Engineer: The target is the effector binding domain of a bacterial transcription activator from Bacillota: MNYRIEQKDAFTIVGVKKRFSHIEGLGENIGRMWSETSAETFEQIAGLGDTEPYGLLGVYSGMYDDNTTDYYIATTTKKSCPETLCELEIPSLTWAIFEITGPMPTAMAEIWGRIFSEWFPTSGYKHAEAPEVEWYSKGDLSATDYKSEIWIPVIKE

The starting design is a 74-residue minibinder: GEEELEEMLRKFVAYIESELKKAKKAGDKKRFKFVKKRGQKKFSYLYELYGKKYREVAEKYGDKLKDVIERLEQ

Modelled complex:
Amino acid sequence: MNYRIEQKDAFTIVGVKKRFSHIEGLGENIGRMWSETSAETFEQIAGLGDTEPYGLLGVYSGMYDDNTTDYYIATTTKKSCPETLCELEIPSLTWAIFEITGPMPTAMAEIWGRIFSEWFPTSGYKHAEAPEVEWYSKGDLSATDYKSEIWIPVIKE
Amino acid sequence: GEEELEEMLRKFVAYIESELKKAKKAGDKKRFKFVKKRGQKKFSYLYELYGKKYREVAEKYGDKLKDVIERLEQ
Repeated sequence: MNYRIEQKDAFTIVGVKKRFSHIEGLGENIGRMWSETSAETFEQIAGLGDTEPYGLLGVYSGMYDDNTTDYYIATTTKKSCPETLCELEIPSLTWAIFEITGPMPTAMAEIWGRIFSEWFPTSGYKHAEAPEVEWYSKGDLSATDYKSEIWIPVIKE
Repeated sequence: GEEELEEMLRKFVAYIESELKKAKKAGDKKRFKFVKKRGQKKFSYLYELYGKKYREVAEKYGDKLKDVIERLEQ
């Protein structure tokens, strides 16, 4: 697994937000959210992007008592959040950033599985209580050389 | 294969158990709740991804995760 450790300052994301069960069908519901989001909405979000990390993000935030989590399709911006969109401030954090090459969703799903079964147990890091980020490059999500990243907030033990 | 999934799930449950024990020993109820929910969330993802094909192994480790959580939640 290719990964890097980076300290990043706080940043604000703006996008669409949905709440899903995190104990049943989360991946399927996220996939549906991506497919059902309109081209107009994607253009609105992309047009707001003006600072790092550039591009589209999938962001997991919160784990609630009713076994749900919030998920955002968003971009990073310094602009004001439009009334039709939702914002979330991501705090200043140390990130473990896992670099992924391969077609979605299978390449990313595989890395998600290995992070917790293989990486965390021996890493010397623990998971910080903060959002998780998926970063998506531009281009064909089905390409064998498609680039994406998983960002896990961590604290060195 | 099935053997690889079993090893992955065994390592995963062991990792979650270790983190729950650390949180409990520290008296950190917030951390305990976080580790519990995160373990449940990630297990559900692994089940969605692999559990249909290797159901018996997936259910075995789902039961083990449940037992660990219930025992330590006291």

How does it sit?

Analyst: All the structures and outcomes here are computed predictions about the interface, not measurements. The binder's second helix makes most of the contacts. Its F34, R38 and K41 gather around target M63, while R38, K41 and K42 form salt bridges with target E132. From the binder's first helix, F12 and Y15 rest on target F116, F120 and P121.

Engineer: The first round is R38L. The arginine lies against target M63, F116 and H127, with a hydrogen bond to H127 besides its salt bridge. Would this be a step backward?

Analyst: No, a predicted step forward, and it is carried on. Leucine touches the same three residues without the polar bonds. Their methionine and ring surfaces probably suit a compact hydrophobic side chain better than a charge that must shed water.

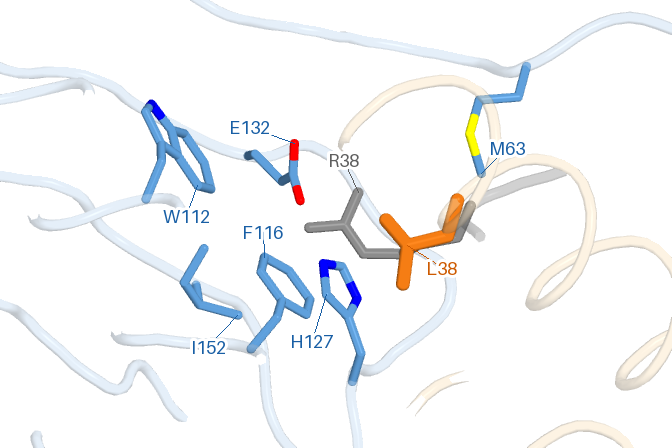
R38L beside target M63, F116, H127 and E132, with the old side chain gray, the new one orange and target residues blue. Each close-up shows one of several predicted models, with close polar atoms joined by dashes; some don't hold up in repeat predictions, and the text doesn't count them.

Engineer: M8, in the binder's first helix, rests on target G113. Does M8H outperform the best design so far?

Analyst: No, they are predicted to perform alike, so methionine stays. Histidine shifts to target R114 and S117 and hydrogen bonds to the serine, apparently an even trade.

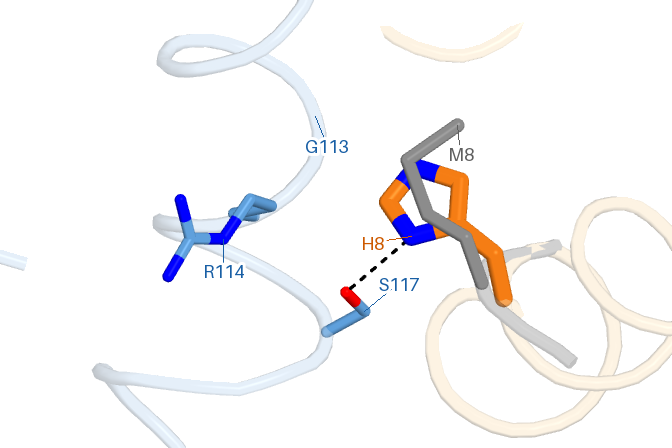
M8H with target G113, R114 and S117.

Engineer: Now Y15S, K37N and Y50S together. Y15 covers target F116, F120 and P121, K37 bonds to target M63's backbone and pairs with D65, and Y50 grazes target E110. The binding consequence?

Analyst: None, as modelled, and the set is dropped. S15 hydrogen bonds to target F116's backbone, N37 lies against target H22 and M63, and S50 has no lasting contact. The new contacts may offset the lost ones.

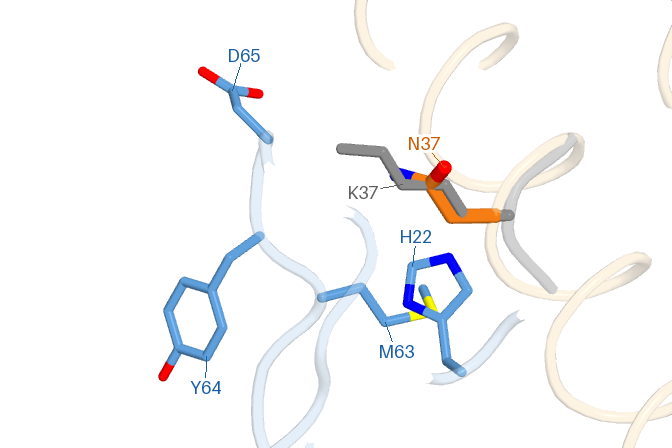
K37N with target H22, M63, Y64 and D65.

Engineer: Binder K42 lies along target W112 and F116 and pairs with E132. Where does K42A land relative to the best design so far?

Analyst: On par in the predictions, so lysine remains. Alanine keeps only the F116 contact, which suggests the salt bridge adds little overall.

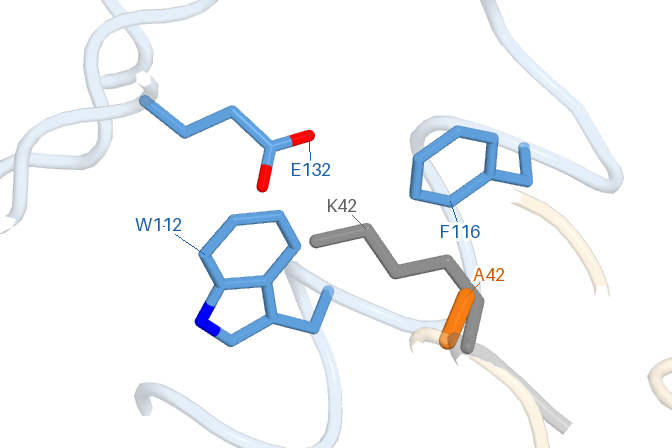
K42A with target W112, F116 and E132.

Engineer: Take F12N, K41S and K42R. F12 touches target F116, K41 reaches target H22, L26, Y60 and M63, and both lysines pair with target E132. Would binding be any different?

Analyst: Essentially no different, by prediction, and none is kept. N12 only skims target F116 and S117, S41 hydrogen bonds to target H22's backbone, and R42 lies on target W112 and F116. Both salt bridges go, again suggesting that E132 needs no charged partner.

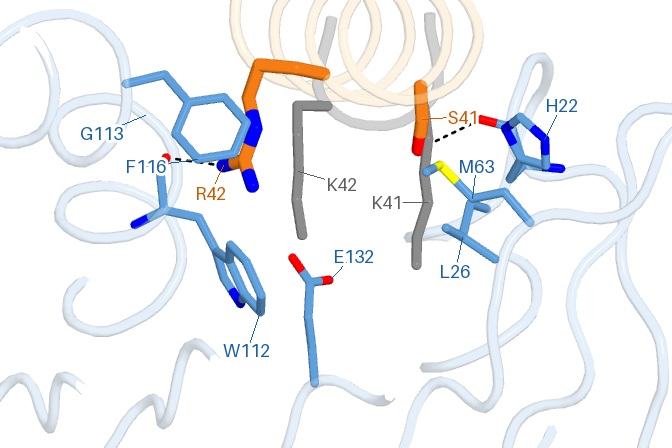
K41S and K42R with target H22, M63, W112, F116 and E132.

Engineer: Binder R31 pairs with target E129 and bonds to the H127 backbone, but sits near the positive K126. Would R31T set the binder back?

Analyst: No, the prediction is more like standing still, and arginine stays. Threonine hardly reaches E129. Relief from repulsion may balance the lost bonds.

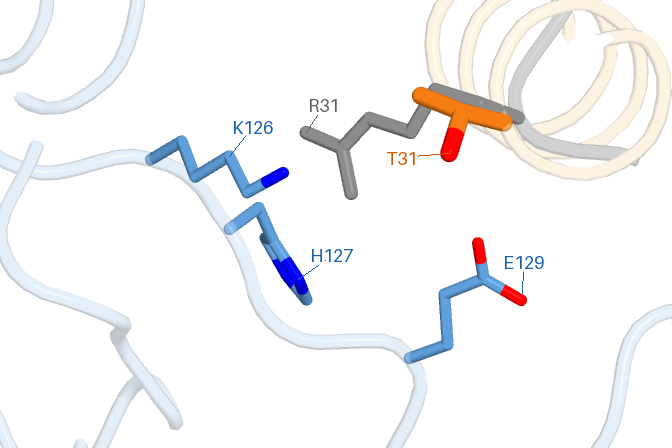
R31T with target K126, H127 and E129.

Engineer: Binder F34 spreads across target M63, H127, A128 and E129. Does F34K beat the best design so far?

Analyst: No, it is predicted to underperform badly and is discarded. Lysine touches only E129, forming a salt bridge, while binder K37 exchanges its bonds to target M63 and D65 for one to N67. The new ion pair probably cannot repay the cost of putting a charge where a nonpolar ring sat.

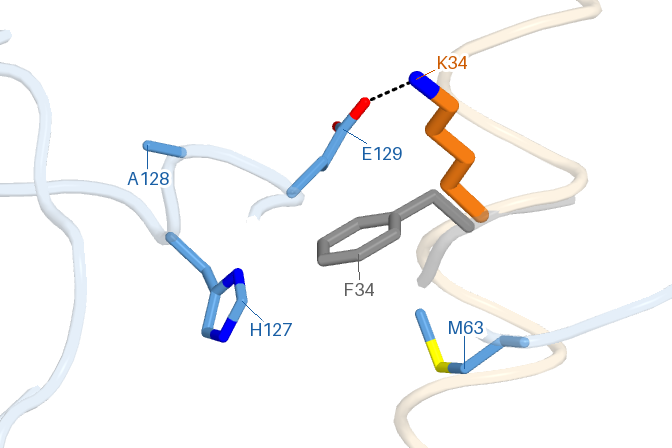
F34K with target M63, H127, A128 and E129.

Engineer: F34L replaces that same ring. What is the effect on binding?

Analyst: None is predicted, so phenylalanine stays. Leucine also touches only target E129, so the lost ring contacts alone cannot explain lysine's result. The charge looks the likelier problem.

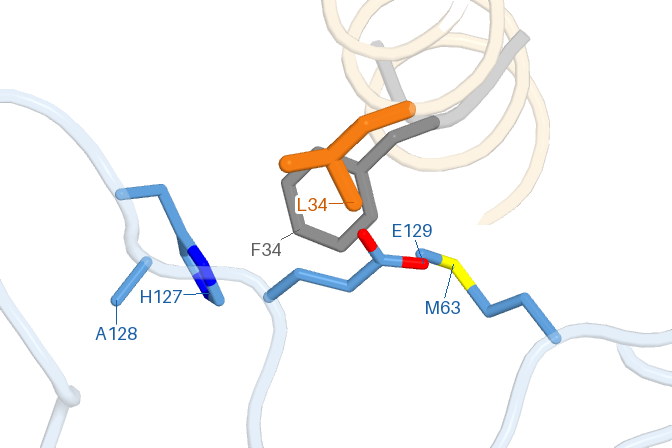
F34L with target M63, H127, A128 and E129.

Engineer: Binder L38 sits against target M63, F116 and H127. Where does L38I land?

Analyst: Level with the best design so far, as computed, and leucine is retained. Isoleucine holds M63 and F116 but loses H127. Hydrophobic character seems to matter more here than the exact branching.

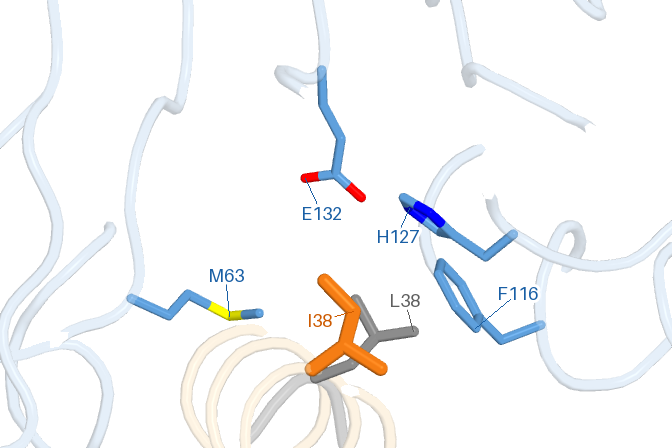
L38I with target M63, F116, H127 and E132.

Engineer: Farther along the second helix, binder E48 hydrogen bonds to the target backbone from G25 through E28. Would E48S bind any differently?

Analyst: Yes, more strongly in the predictions, and it joins R38L. Serine sits against target G27, keeps a bond to its backbone and hydrogen bonds to E28 itself. In the starting design the two glutamates lie close together, so a small neutral hydroxyl plausibly removes repulsion while still offering a hydrogen bond.

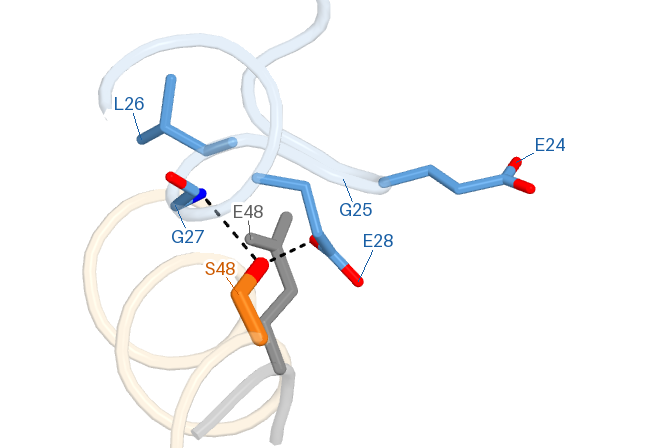
E48S with target G25, L26, G27 and E28.

Engineer: This round combines F12L, Y15W and Y45Q. F12 and Y15 cover the target's patch around F116, and Y45 rests on target A109 and W112. Is that a step backward?

Analyst: Yes, predicted binding worsens, and all three are dropped. L12 only brushes target F116 and S117, while W15 keeps the tyrosine's partners. Q45 retains target W112 and bonds to Y60 but leaves A109. Reduced aromatic packing may be responsible, though no single mutation can be blamed.

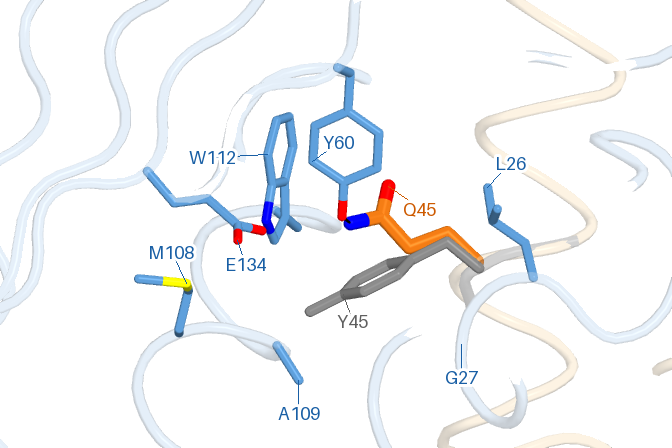
Y45Q with target Y60, A109 and W112.

Engineer: Y15R alone replaces the ring lying on target F116, F120 and P121. Does it outperform the best design so far?

Analyst: No, it underperforms in the model, so tyrosine stays. Arginine keeps F120 and P121 but loses F116. Since serine was tolerated here alongside other mutations, a charge beside this nonpolar patch is a likelier cause than simply losing the ring.

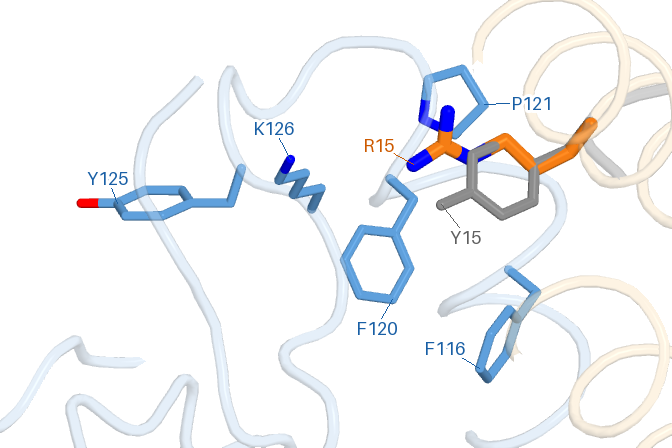
Y15R with target F116, F120 and P121.

Engineer: Consider M8G, Q40R and Y45F. M8 touches target G113, Q40 target I23, and Y45 target A109 and W112. A verdict on the consequence?

Analyst: Decline, and a large predicted one, so none is kept. G8 scarcely meets target S117, R40 has no stable partner, and F45 keeps the tyrosine's contacts while adding target G113. Binder Y15 also slips off target F116. Glycine may loosen the first helix, but the three effects cannot be separated.

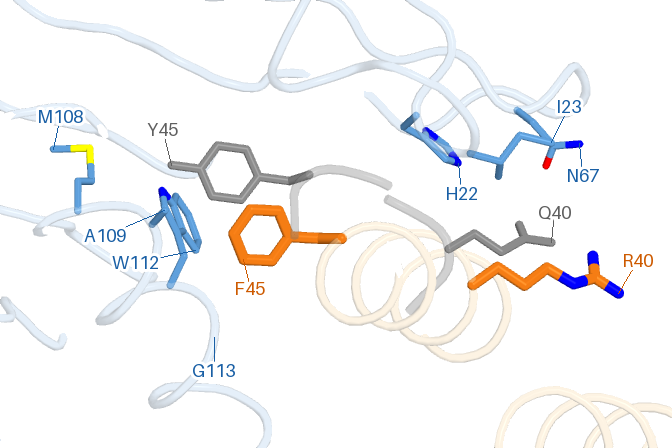
Y45F and Q40R with target I23, A109, W112 and G113.

Engineer: Next come F12W, F34I and K37R. F12 meets target F116, F34 spans target M63 and H127 through E129, and K37 contacts target H22, M63 and D65. Where does this variant land?

Analyst: Far below the best design so far in predicted binding, and it is set aside. W12 and R37 keep their predecessors' partners, while I34 touches only E129. Salt bridges from binder K22 and R31 to target E157 and E129 also disappear. Leucine tolerated the same reduced contact at position 34, so the contacts don't settle the cause.

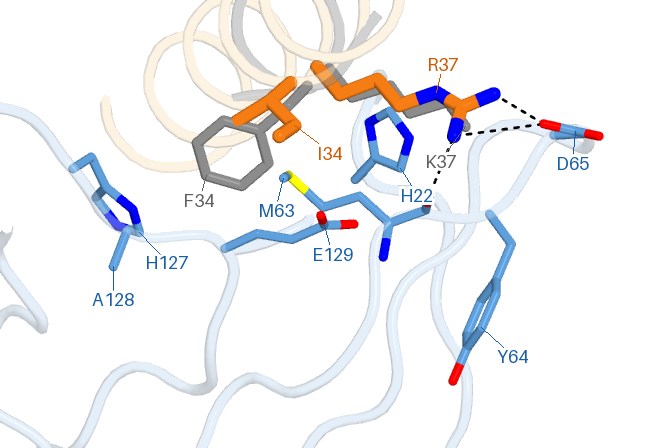
K37R and F34I with target H22, M63, D65, H127 and E129.

Engineer: What about K41A, L49H and D67E? K41 reaches target H22, L26, Y60, M63 and T69 and pairs with E132. L49 rests on target P105 and A109, and D67, in the binder's third helix, makes no regular contact. Would binding change?

Analyst: Yes, it is expected to strengthen, and all three are carried forward. A41 touches only target H22, H49 keeps leucine's partners, and E67 stays off the interface. Binder K37 gains packing against target Y64 and D65. Removing a confined lysine might let the helix settle, but K41S brought no gain in its own combination, and nothing isolates the alanine.

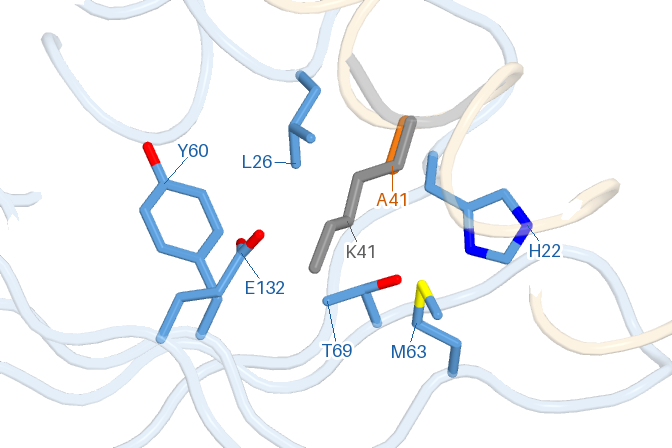
K41A with target H22, L26, Y60, M63, T69 and E132.

Engineer: Now M8Q, F34W and Y45P. M8 sits on target G113, F34 on the target's M63 and H127 patch, and Y45 on target A109 and W112. Would these be a step backward?

Analyst: Yes, modelled binding worsens sharply, and they are dropped. Q8 makes only glancing contacts, W34 keeps target M63, H127 and E129, and P45 has no lasting hold on the target. Proline lacks the backbone hydrogen a helix needs, making it the natural suspect, though an unproven one.

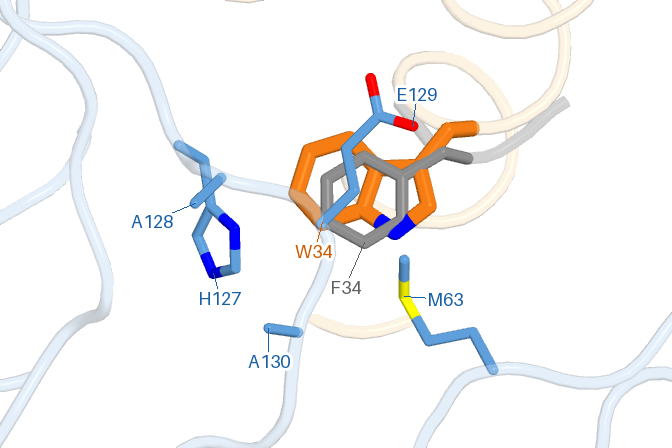
F34W with target M63, H127, A128 and E129.

Engineer: Binder K33 just brushes target D65. Does K33E do better than the best design so far?

Analyst: No, the two are predicted to bind alike, so lysine stays. Glutamate brings a like charge near D65, and binder K37 loses some contacts. Position 33 is perhaps exposed enough for water to screen the repulsion.

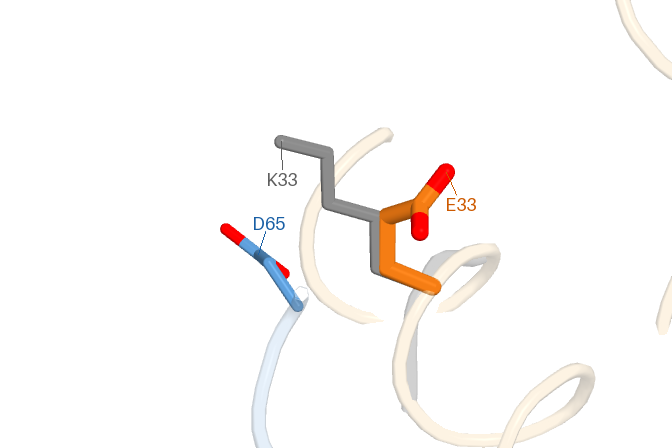
K33E with target D65.

Engineer: Which design ranks highest overall?

Analyst: The one with R38L, K41A, E48S, L49H and D67E. It has a confidently modelled interface and is predicted to bind far better than the start: GEEELEEMLRKFVAYIESELKKAKKAGDKKRFKFVKKLGQAKFSYLYSHYGKKYREVAEKYGDKLKEVIERLEQ

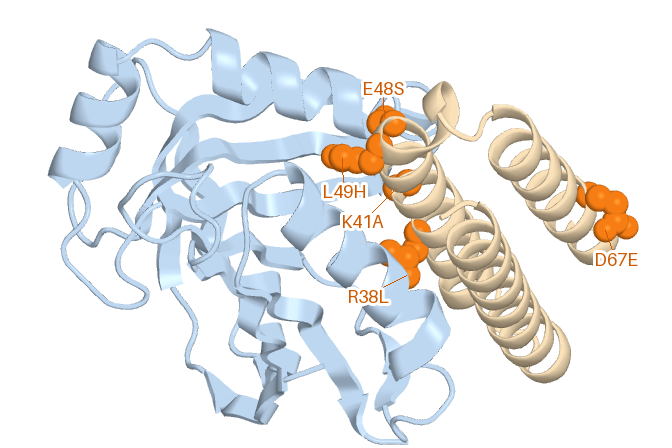
The final complex, with the target pale blue, the binder pale orange and side chains that differ from the start as orange spheres.

Engineer: So what does this target want from a binder?

Analyst: The predictions favor a helix with nonpolar side chains facing target M63, F116 and H127: phenylalanine or leucine at binder position 34, and leucine or isoleucine at 38. At 48 they favor a small, neutral hydrogen bonder beside target G27 and E28. Alanine at 41 and histidine at 49 are supported only as a set with D67E.

Binder F12 and Y15 cover the target's F116 patch, and binder Y45 covers target A109 and W112. Keeping those rings is the cautious choice, although most of that evidence comes from combined mutations. Salt bridges to target E129 and E132 appear individually dispensable. The predictions argue against positive charge at binder positions 15 and 34 and, less certainly, against glycine or proline within the contacting helices.